Designing a minibinder against a Phyllobacteriaceae response regulator

The target was a response regulator from Phyllobacteriaceae, or possibly one domain of it: MQGTDGKEHSPRRTEFASAVMGQGLDSALVQIVSSAHINALVVSKIVERCGLKAFATGIDEAMSHYHQRLPGTVILDGGATNRDCDGILDTLLTSAGSRRGRPGILFVANRMLSDDEEAEFGPPDAVVAKPITPESLQPAIRHLVARLAPPAPRA

The starting design was a 63-residue helical minibinder: PSRRERRAARRLARRFIRAARRLMRRASRRNRPKYRKLIRDIREAETPEEVWSEIFKFQLRMQ

This is the structural model for those sequences.
């Protein structure tokens, strides 16, 4: 009947839940990757207004902290060139093929992206152009989290 | 604005002022006045919404 060794995950779970959110990721936790202290603070406060917990890291330590904290969402600040997080984005997108899946990815661009610029990214799940305001960022965060979450129980 | 709103605005402003001062010390001659303006303007803000408005304006000036 049962007796599966160390396999505590539900064998009846649907594949969409695993693929969408990634197993073992914290859906209430958001990592912010930015080299700009003011941008990280702005984004952190907006994330908190969405009812989520936030922590910020710089570029160099981002993946180490990602693996330690396992956030369900990662917000990437591309910086002045939009390219500060290229390596991180590639690494996170590559994780989509793993059994754990990958986080939701929101990219903060320094301006509206052209079609050519979008083609250079593996696409993030959402893009928000600077300037960073609650009006622009909160809806994007909420939409991203809702899209990646399993179906909610009845109210 | 309520006393609670003013208190929230002051807490938010202090965090941004601290960050702005740190960045201003390494900023170019062209950018230092932009940081000084930000600090001045958010000190005058009476609501959190006004603090955010000044942050928004600052982001535009830096682009």
């Amino acid at each position: 009947m049962q007796g599966t060794d160390g396999k505590e995950h539900s064998p009846r779970r649907t594949e969409f839940a695993s693929a969408v959110m990634g197993q073992g990721l914290d859906s209430a936790l958001v990592q912010i990757v930015s080299s700009a202290h003011i941008n990280a603070l702005v984004v952190s406060k907006i994330v908190e207004r969405c009812g989520l917990k936030a922590f910020a890291t710089g570029i160099d330590e981002a993946m180490s902290h990602y693996h330690q904290r396992l956030p369900g969402t990662v917000i990437l600040d591309g910086g002045a060139t939009n390219r500060d997080c290229d390596g991180i984005l590639d690494t996170l997108l590559t994780s989509a093929g793993s059994r754990r899946g990958r986080p939701g990815i929101l990219f903060v661009a320094n301006r509206m992206l052209s079609d050519d610029e979008e083609a250079e990214f593996g696409p993030p799940d959402a893009v928000v152009a600077k300037p960073i305001t609650p009006e622009s960022l909160q809806p994007a965060i909420r939409h991203l989290v809702a899209r990646l979450a399993p179906p909610a129980p009845r109210a | 604005p309520s006393r609670r709103e003013r208190r929230a605005a002051r807490r938010l402003a202090r965090r941004f002022i601290r960050a702005a001062r740190r960045l201003m010390r390494r900023a170019s001659r062209r950018n230092r006045p932009k940081y000084r303006k930000l600090i001045r303007d958010i000190r005058e803000a009476e609501t959190p919404e006004e603090v955010w408005s000044e942050i928004f304006k600052f982001q535009l000036r830096m682009q």

The site on the target had a helical stretch carrying His37, Ile38, Asn39, Leu41, Val42, Lys45, Ile46 and Arg49. Alongside lay the loop residues Asn110, Lys130, Pro131, Ile132 and Thr133, with Pro134 in the following helix. All structures and binding effects here were predicted by computation, and none was measured. Each mutant was made from the best design so far, called the working design, and compared with it.

1. Arg15Glu reversed a charge in binder helix 1. The starting design had no reliable placement on the target, so the arginine's contacts were unknown. The mutant was a better predicted binder and became the working design. Glu15 lay against target Lys45 and formed a salt bridge with it. An acid probably suited this spot because arginine would have brought one positive charge up to another.

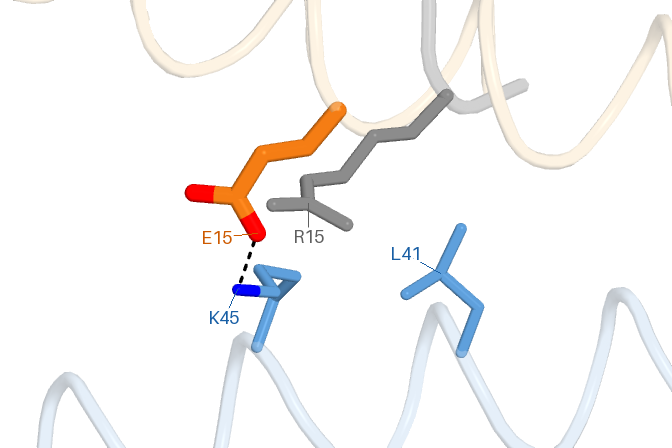
Arg15Glu near target Leu41 and Lys45, with the old side chain in gray, the new one in orange and target residues in blue. The close-ups each come from a single predicted structure, whose polar contacts are dashed; only those that persist from model to model count as bonds in the text.

2. Phe16Glu put an acid in place of a helix 1 ring that rested on target Ile38, Leu41 and Val42. The calculation strongly disfavored it, and Phe16 stayed. The binder could no longer be placed with confidence. The likely trouble was that a carboxylate gives up water at great cost, and these nonpolar side chains offered nothing in return.

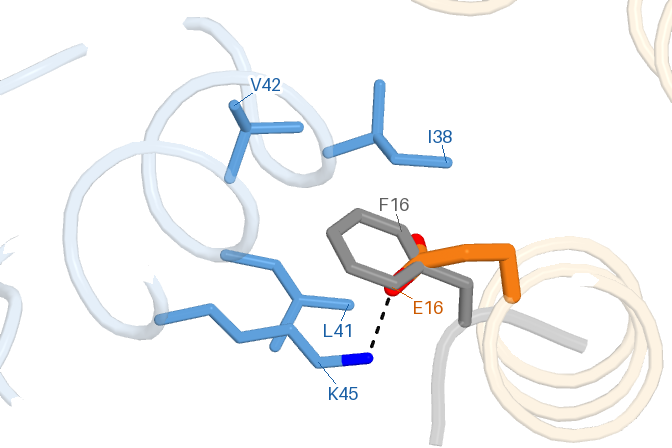
Phe16Glu with target Ile38, Leu41, Val42 and Lys45.

3. Leu60Asn changed a helix 3 residue that touched target Pro131. This mutant came out behind in the prediction and was dropped. It gave no dependable model of the complex, but a polar amide was presumably a worse partner than leucine for the proline's hydrocarbon ring.

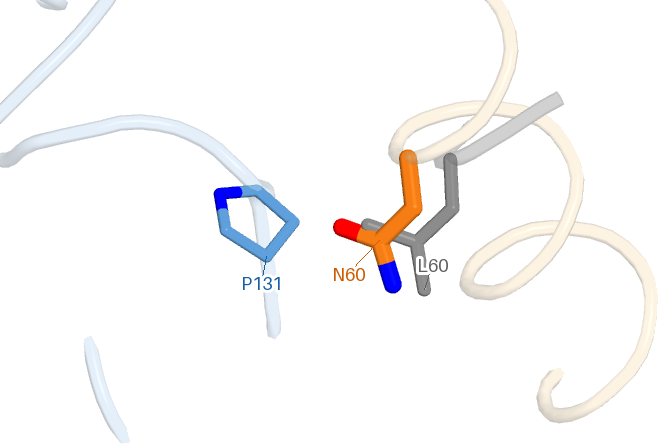
Leu60Asn with target Pro131.

4. Trp52Phe shrank a helix 3 aromatic that sat against target Val42, Lys45, Ile46, Arg49 and Pro134. The result was a much better predicted binder, and the edit was kept. Phenylalanine touched the same residues, while binder Glu49 gained a salt bridge to target Arg49 and binder Ile55 reached target Val42. The smaller ring may have let the helix settle so that its neighbors could engage.

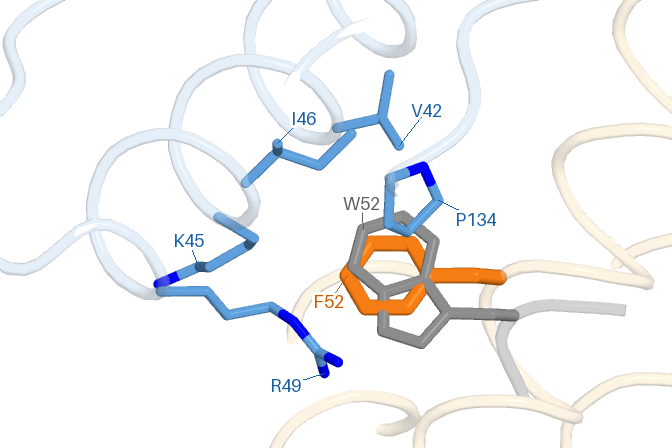
Trp52Phe among target Val42, Lys45, Ile46, Arg49 and Pro134.

5. Ile55Leu exchanged isomers at a helix 3 position in contact with target Val42. The mutant came out far ahead in the prediction and became the working design. Leucine also touched Val42, so the contacts did not explain the gain. Moving the branch away from the backbone might have improved the fit, and leucine generally suits a helix better than isoleucine does.

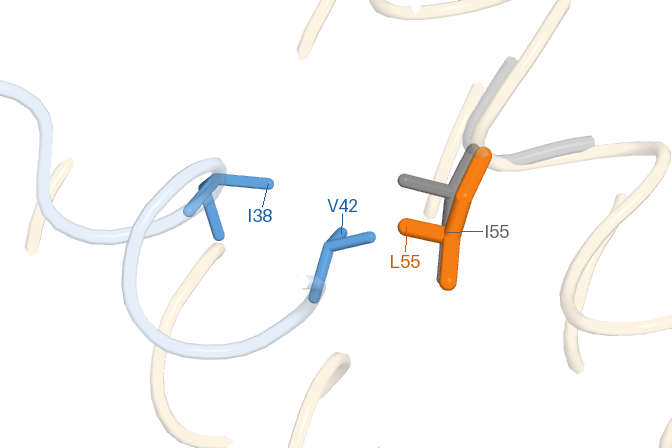
Ile55Leu with target Ile38 and Val42.

6. Leu23Met placed a longer, more flexible side chain where helix 1 met target His37 and Ile38. Predicted binding was essentially unchanged, and the working design kept leucine. Methionine had the same partners, which suggested that either nonpolar chain could cover this part of the site.

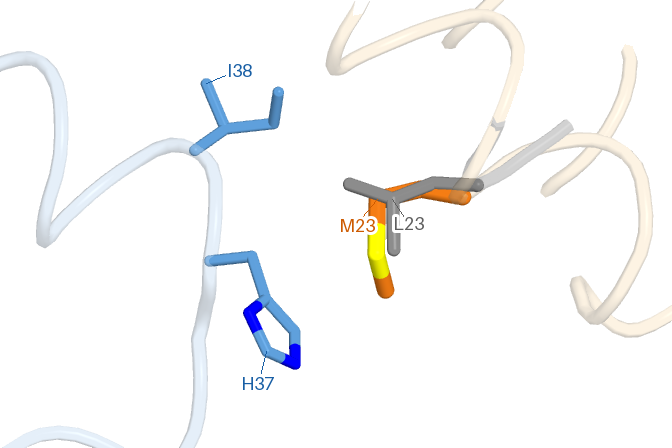
Leu23Met beside target His37 and Ile38.

7. Phe16Leu replaced the ring, by then touching target Ile38, Leu41, Val42 and Lys45, with a branched aliphatic chain. The mutant was expected to be a much weaker binder and was set aside. Leucine held on to Leu41 alone. Being hydrophobic was apparently not enough without the reach and breadth of the ring.

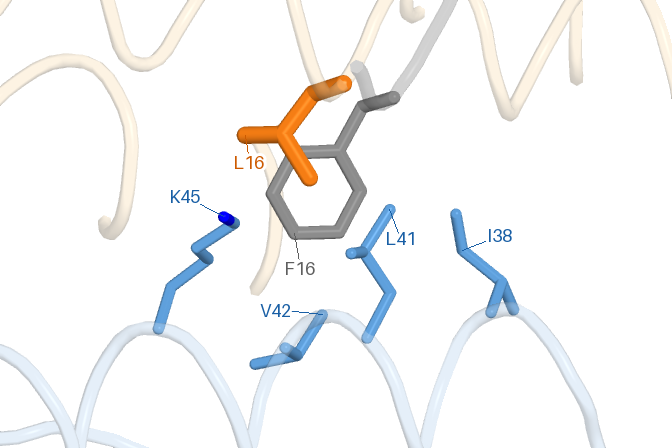
Phe16Leu with target Ile38, Leu41, Val42 and Lys45.

8. Phe16Gly removed the side chain that spanned target Ile38, Leu41, Val42 and Lys45. It fell far behind in the prediction and was not kept. Glycine only grazed Ile38 and Leu41. Binder Leu12 and Glu15 picked up target Leu41, and binder Ala19 met target His37, but binder Phe52, Leu55 and Phe56 lost target Pro134, Val42 and Pro131, respectively. The binder seemed to have shifted toward helix 1 at the expense of helix 3, and glycine may also have destabilized its own helix.

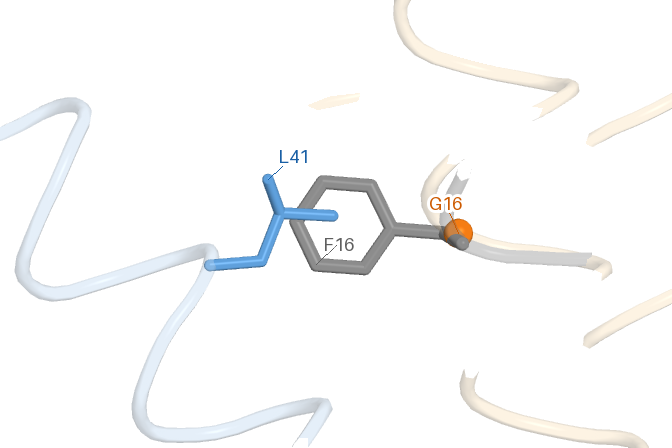
Phe16Gly near target Leu41, with the earlier binder superimposed on the new pose.

9. Leu55Lys introduced a positive charge where helix 3 leaned on target Val42. This was a far poorer predicted binder, so Leu55 remained. No trustworthy binding arrangement emerged. Isoleucine and leucine had both given the valine a nonpolar partner, whereas lysine probably would have had to bury its charge.

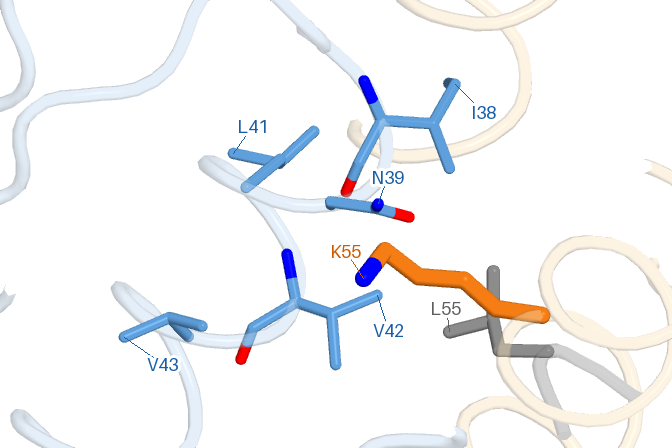
Leu55Lys overlaid on the earlier design's pose, with target Ile38, Asn39, Leu41, Val42 and Val43.

10. Leu60Gln substituted an amide side chain for the leucine lying on target Pro131. The calculation disfavored it heavily, and it was discarded. Glutamine still lay on the proline, so a lost contact was not the explanation. As with asparagine, a polar group may simply have made a poorer cover for that ring.

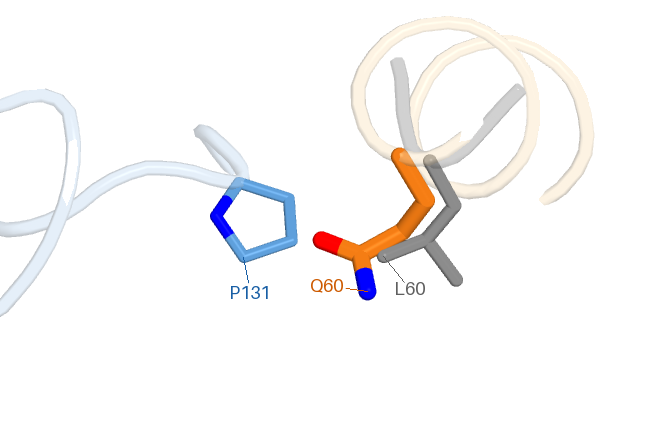
Leu60Gln beside target Pro131.

11. Glu49Tyr swapped the helix 3 acid that paired with target Arg49 for a neutral aromatic. A much weaker binder was expected, and the working design stood. The salt bridge was gone, and tyrosine merely brushed target Glu135. Losing the charge pair with so little gained was the likely cost.

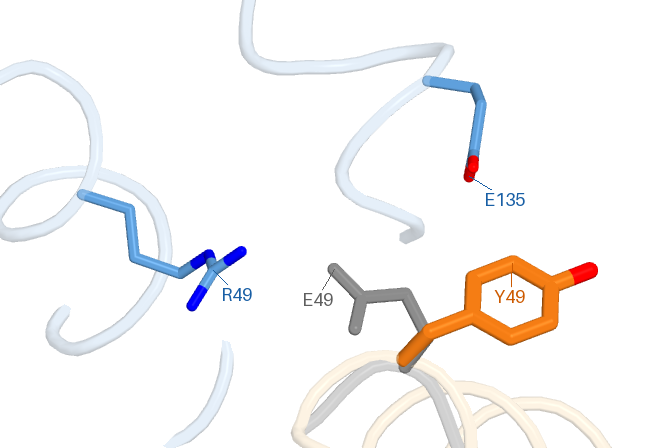
Glu49Tyr with target Arg49 and Glu135.

12. Gln59Glu turned a helix 3 amide into an acid. The glutamine had touched target Pro131 and Ile132 and hydrogen bonded to the Ile132 backbone. The mutant came out far behind in the prediction and was dropped. Glutamate instead contacted target Asn39 and Lys130, with a hydrogen bond to the first and a salt bridge to the second. Binder Phe52 picked up target Val42, but binder Phe16, Phe56 and Leu60 lost target Ile38, Thr133 and Pro131, respectively, and binder Glu49 came near the like charge of target Glu135. The new polar bonds apparently could not repay the lost backbone bond and disturbed packing.

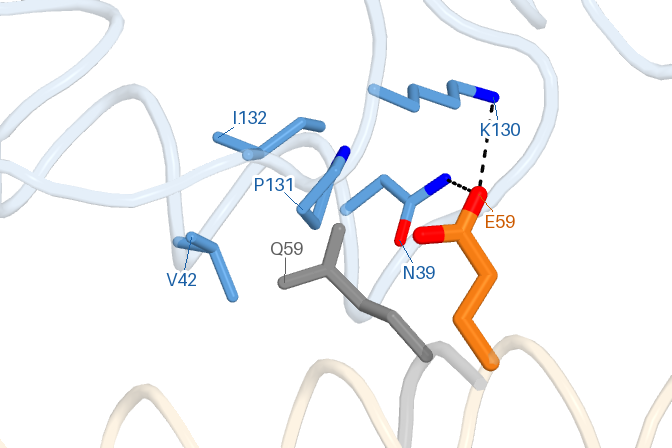
Gln59Glu with target Asn39, Val42, Lys130, Pro131 and Ile132.

13. Leu60Phe enlarged the nonpolar residue touching target Pro131. It gave a much poorer predicted binder, and leucine was retained. Phenylalanine found no consistent contact with the target, although binder Phe52 gained target Val42. The rigid ring was probably the wrong shape to sit where leucine had.

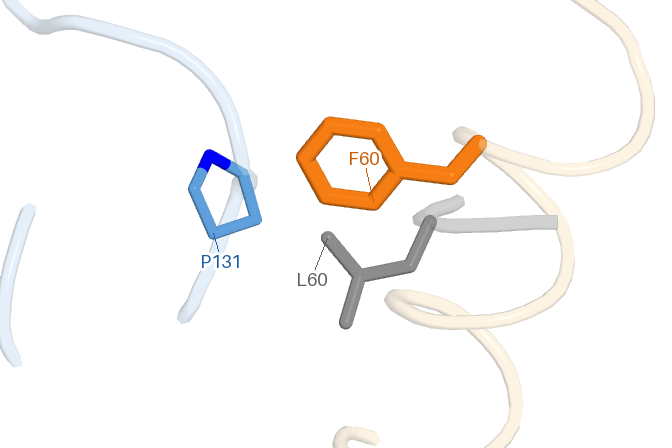
Leu60Phe with target Pro131.

14. Phe52Ile put a branched aliphatic chain in place of the ring contacting target Lys45, Ile46, Arg49 and Pro134. The mutant was strongly disfavored by the calculation and went no further. Its position on the target was uncertain. Since phenylalanine had outdone tryptophan, this spot seemed to suit a flat ring of moderate size, with isoleucine perhaps too short to span it.

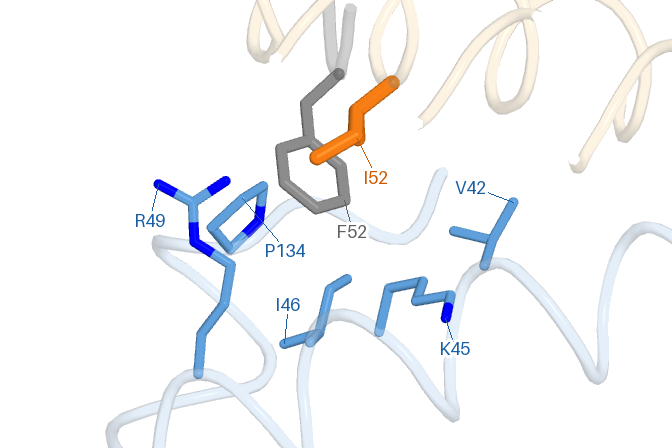
Phe52Ile with target Val42, Lys45, Ile46, Arg49 and Pro134.

15. Phe16Trp widened the aromatic that covered target Ile38, Leu41, Val42 and Lys45. This mutant was expected to bind far more weakly, so Phe16 stayed. There was no reliable complex to inspect. The indole may have been too bulky, which, together with the smaller replacements, pointed to a narrow size preference.

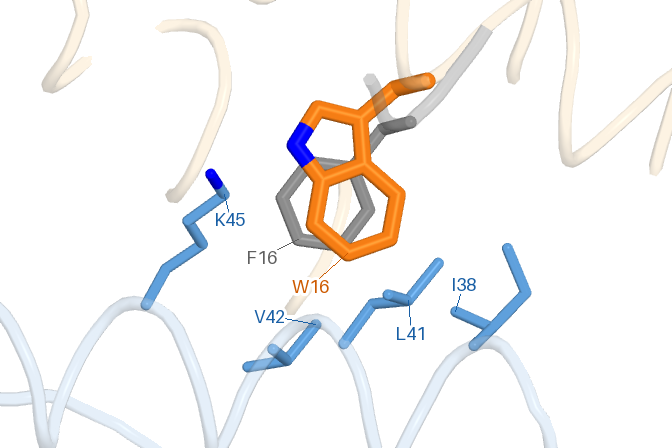
Phe16Trp with target Ile38, Leu41, Val42 and Lys45.

16. Ile42Leu altered a residue in binder helix 2 that made no regular contact with the target. The prediction came out about level, and the edit was not carried forward. Leucine did not engage the target either. The same swap had mattered greatly at binder position 55, plausibly because that residue sat in the interface.

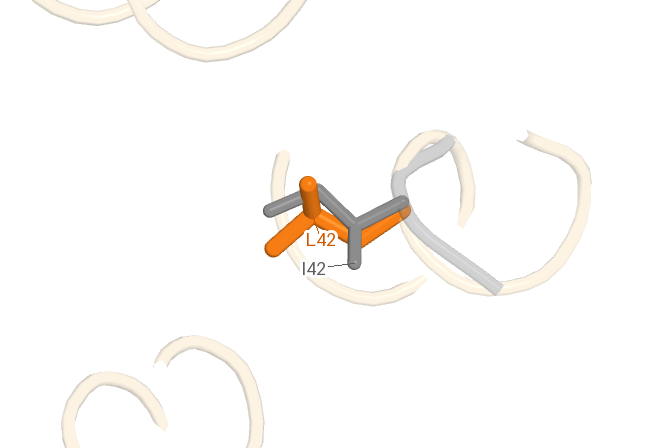
Ile42Leu in the binder, with no target residue near enough to draw.

17. Glu49Lys reversed the charge of the residue bridging to target Arg49. The mutant was a poorer predicted binder, and Glu49 was kept. Lysine made no lasting contact with the target. As with tyrosine, the missing salt bridge was the probable cause, though the contacts did not show why lysine cost less.

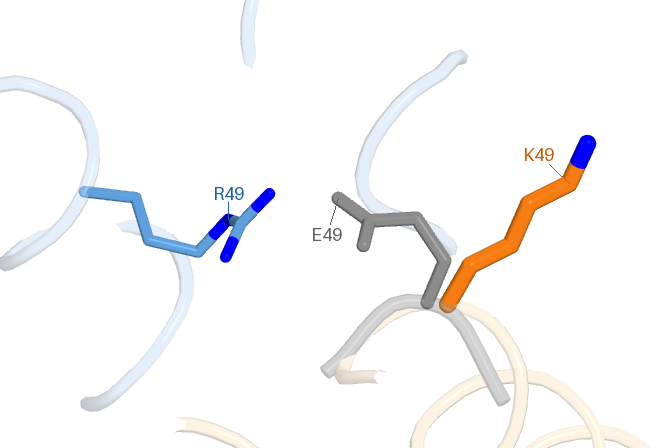
Glu49Lys with target Arg49.

18. Phe56Ala trimmed to a methyl group the helix 3 side chain that lay over target Pro131 and Thr133. The calculation favored this mutant, which became the working design. Alanine still touched Pro131, though not Thr133. Binder Phe52 regained target Val42, and binder Gln63 formed a hydrogen bond to the backbone of target Asn110. Removing bulk may have let the end of the binder sit closer to the target's loops.

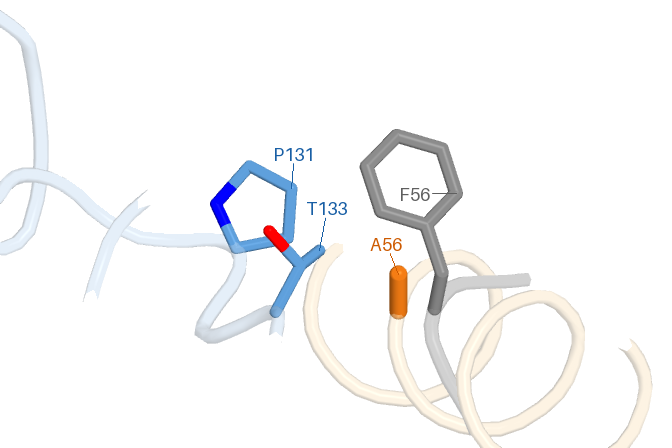
Phe56Ala with target Pro131 and Thr133.

The best design overall carried Arg15Glu + Trp52Phe + Ile55Leu + Phe56Ala. It was a far better predicted binder than the start, and its interface was modelled with confidence.

Its sequence was: PSRRERRAARRLAREFIRAARRLMRRASRRNRPKYRKLIRDIREAETPEEVFSELAKFQLRMQ

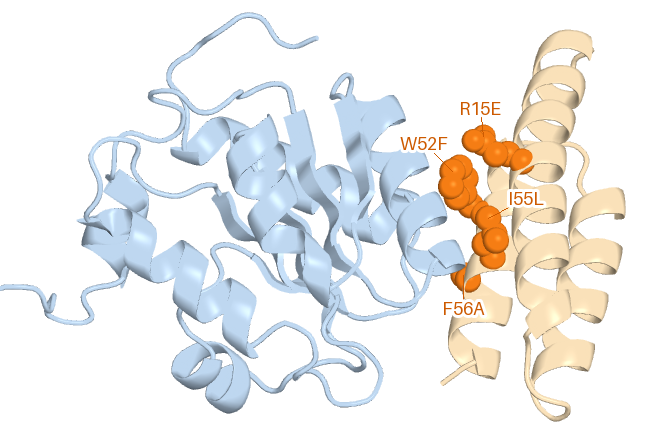
The whole final complex, with the target in pale blue, the binder in pale orange and the side chains that differ from the start as orange spheres.

The predictions favored a binder that covered the target's nonpolar helical patch with well-fitted side chains from helices 1 and 3. Binder Phe16 spanned target Ile38, Leu41, Val42 and Lys45, while binder Phe52 met target Val42, Lys45, Ile46, Arg49 and Pro134. At both positions, phenylalanine did better than the larger and smaller residues tried. Leucine was preferred at binder position 55, against target Val42, and either leucine or methionine served at position 23. Binder Leu12 and Phe58 also touched target Lys45 and Ile38, respectively, but were never varied.

Around that core, the calculation favored acids at binder positions 15 and 49 to pair with target Lys45 and Arg49. Near target Pro131 it preferred a small alanine at binder position 56, leucine at 60, and a neutral glutamine at 59 that could bond to the backbone of target Ile132. The changes it counted against were a charge at binder position 16, 55 or 59, a change in size from phenylalanine at 16 or 52, a polar or aromatic residue at 60, and loss of the acid at 49.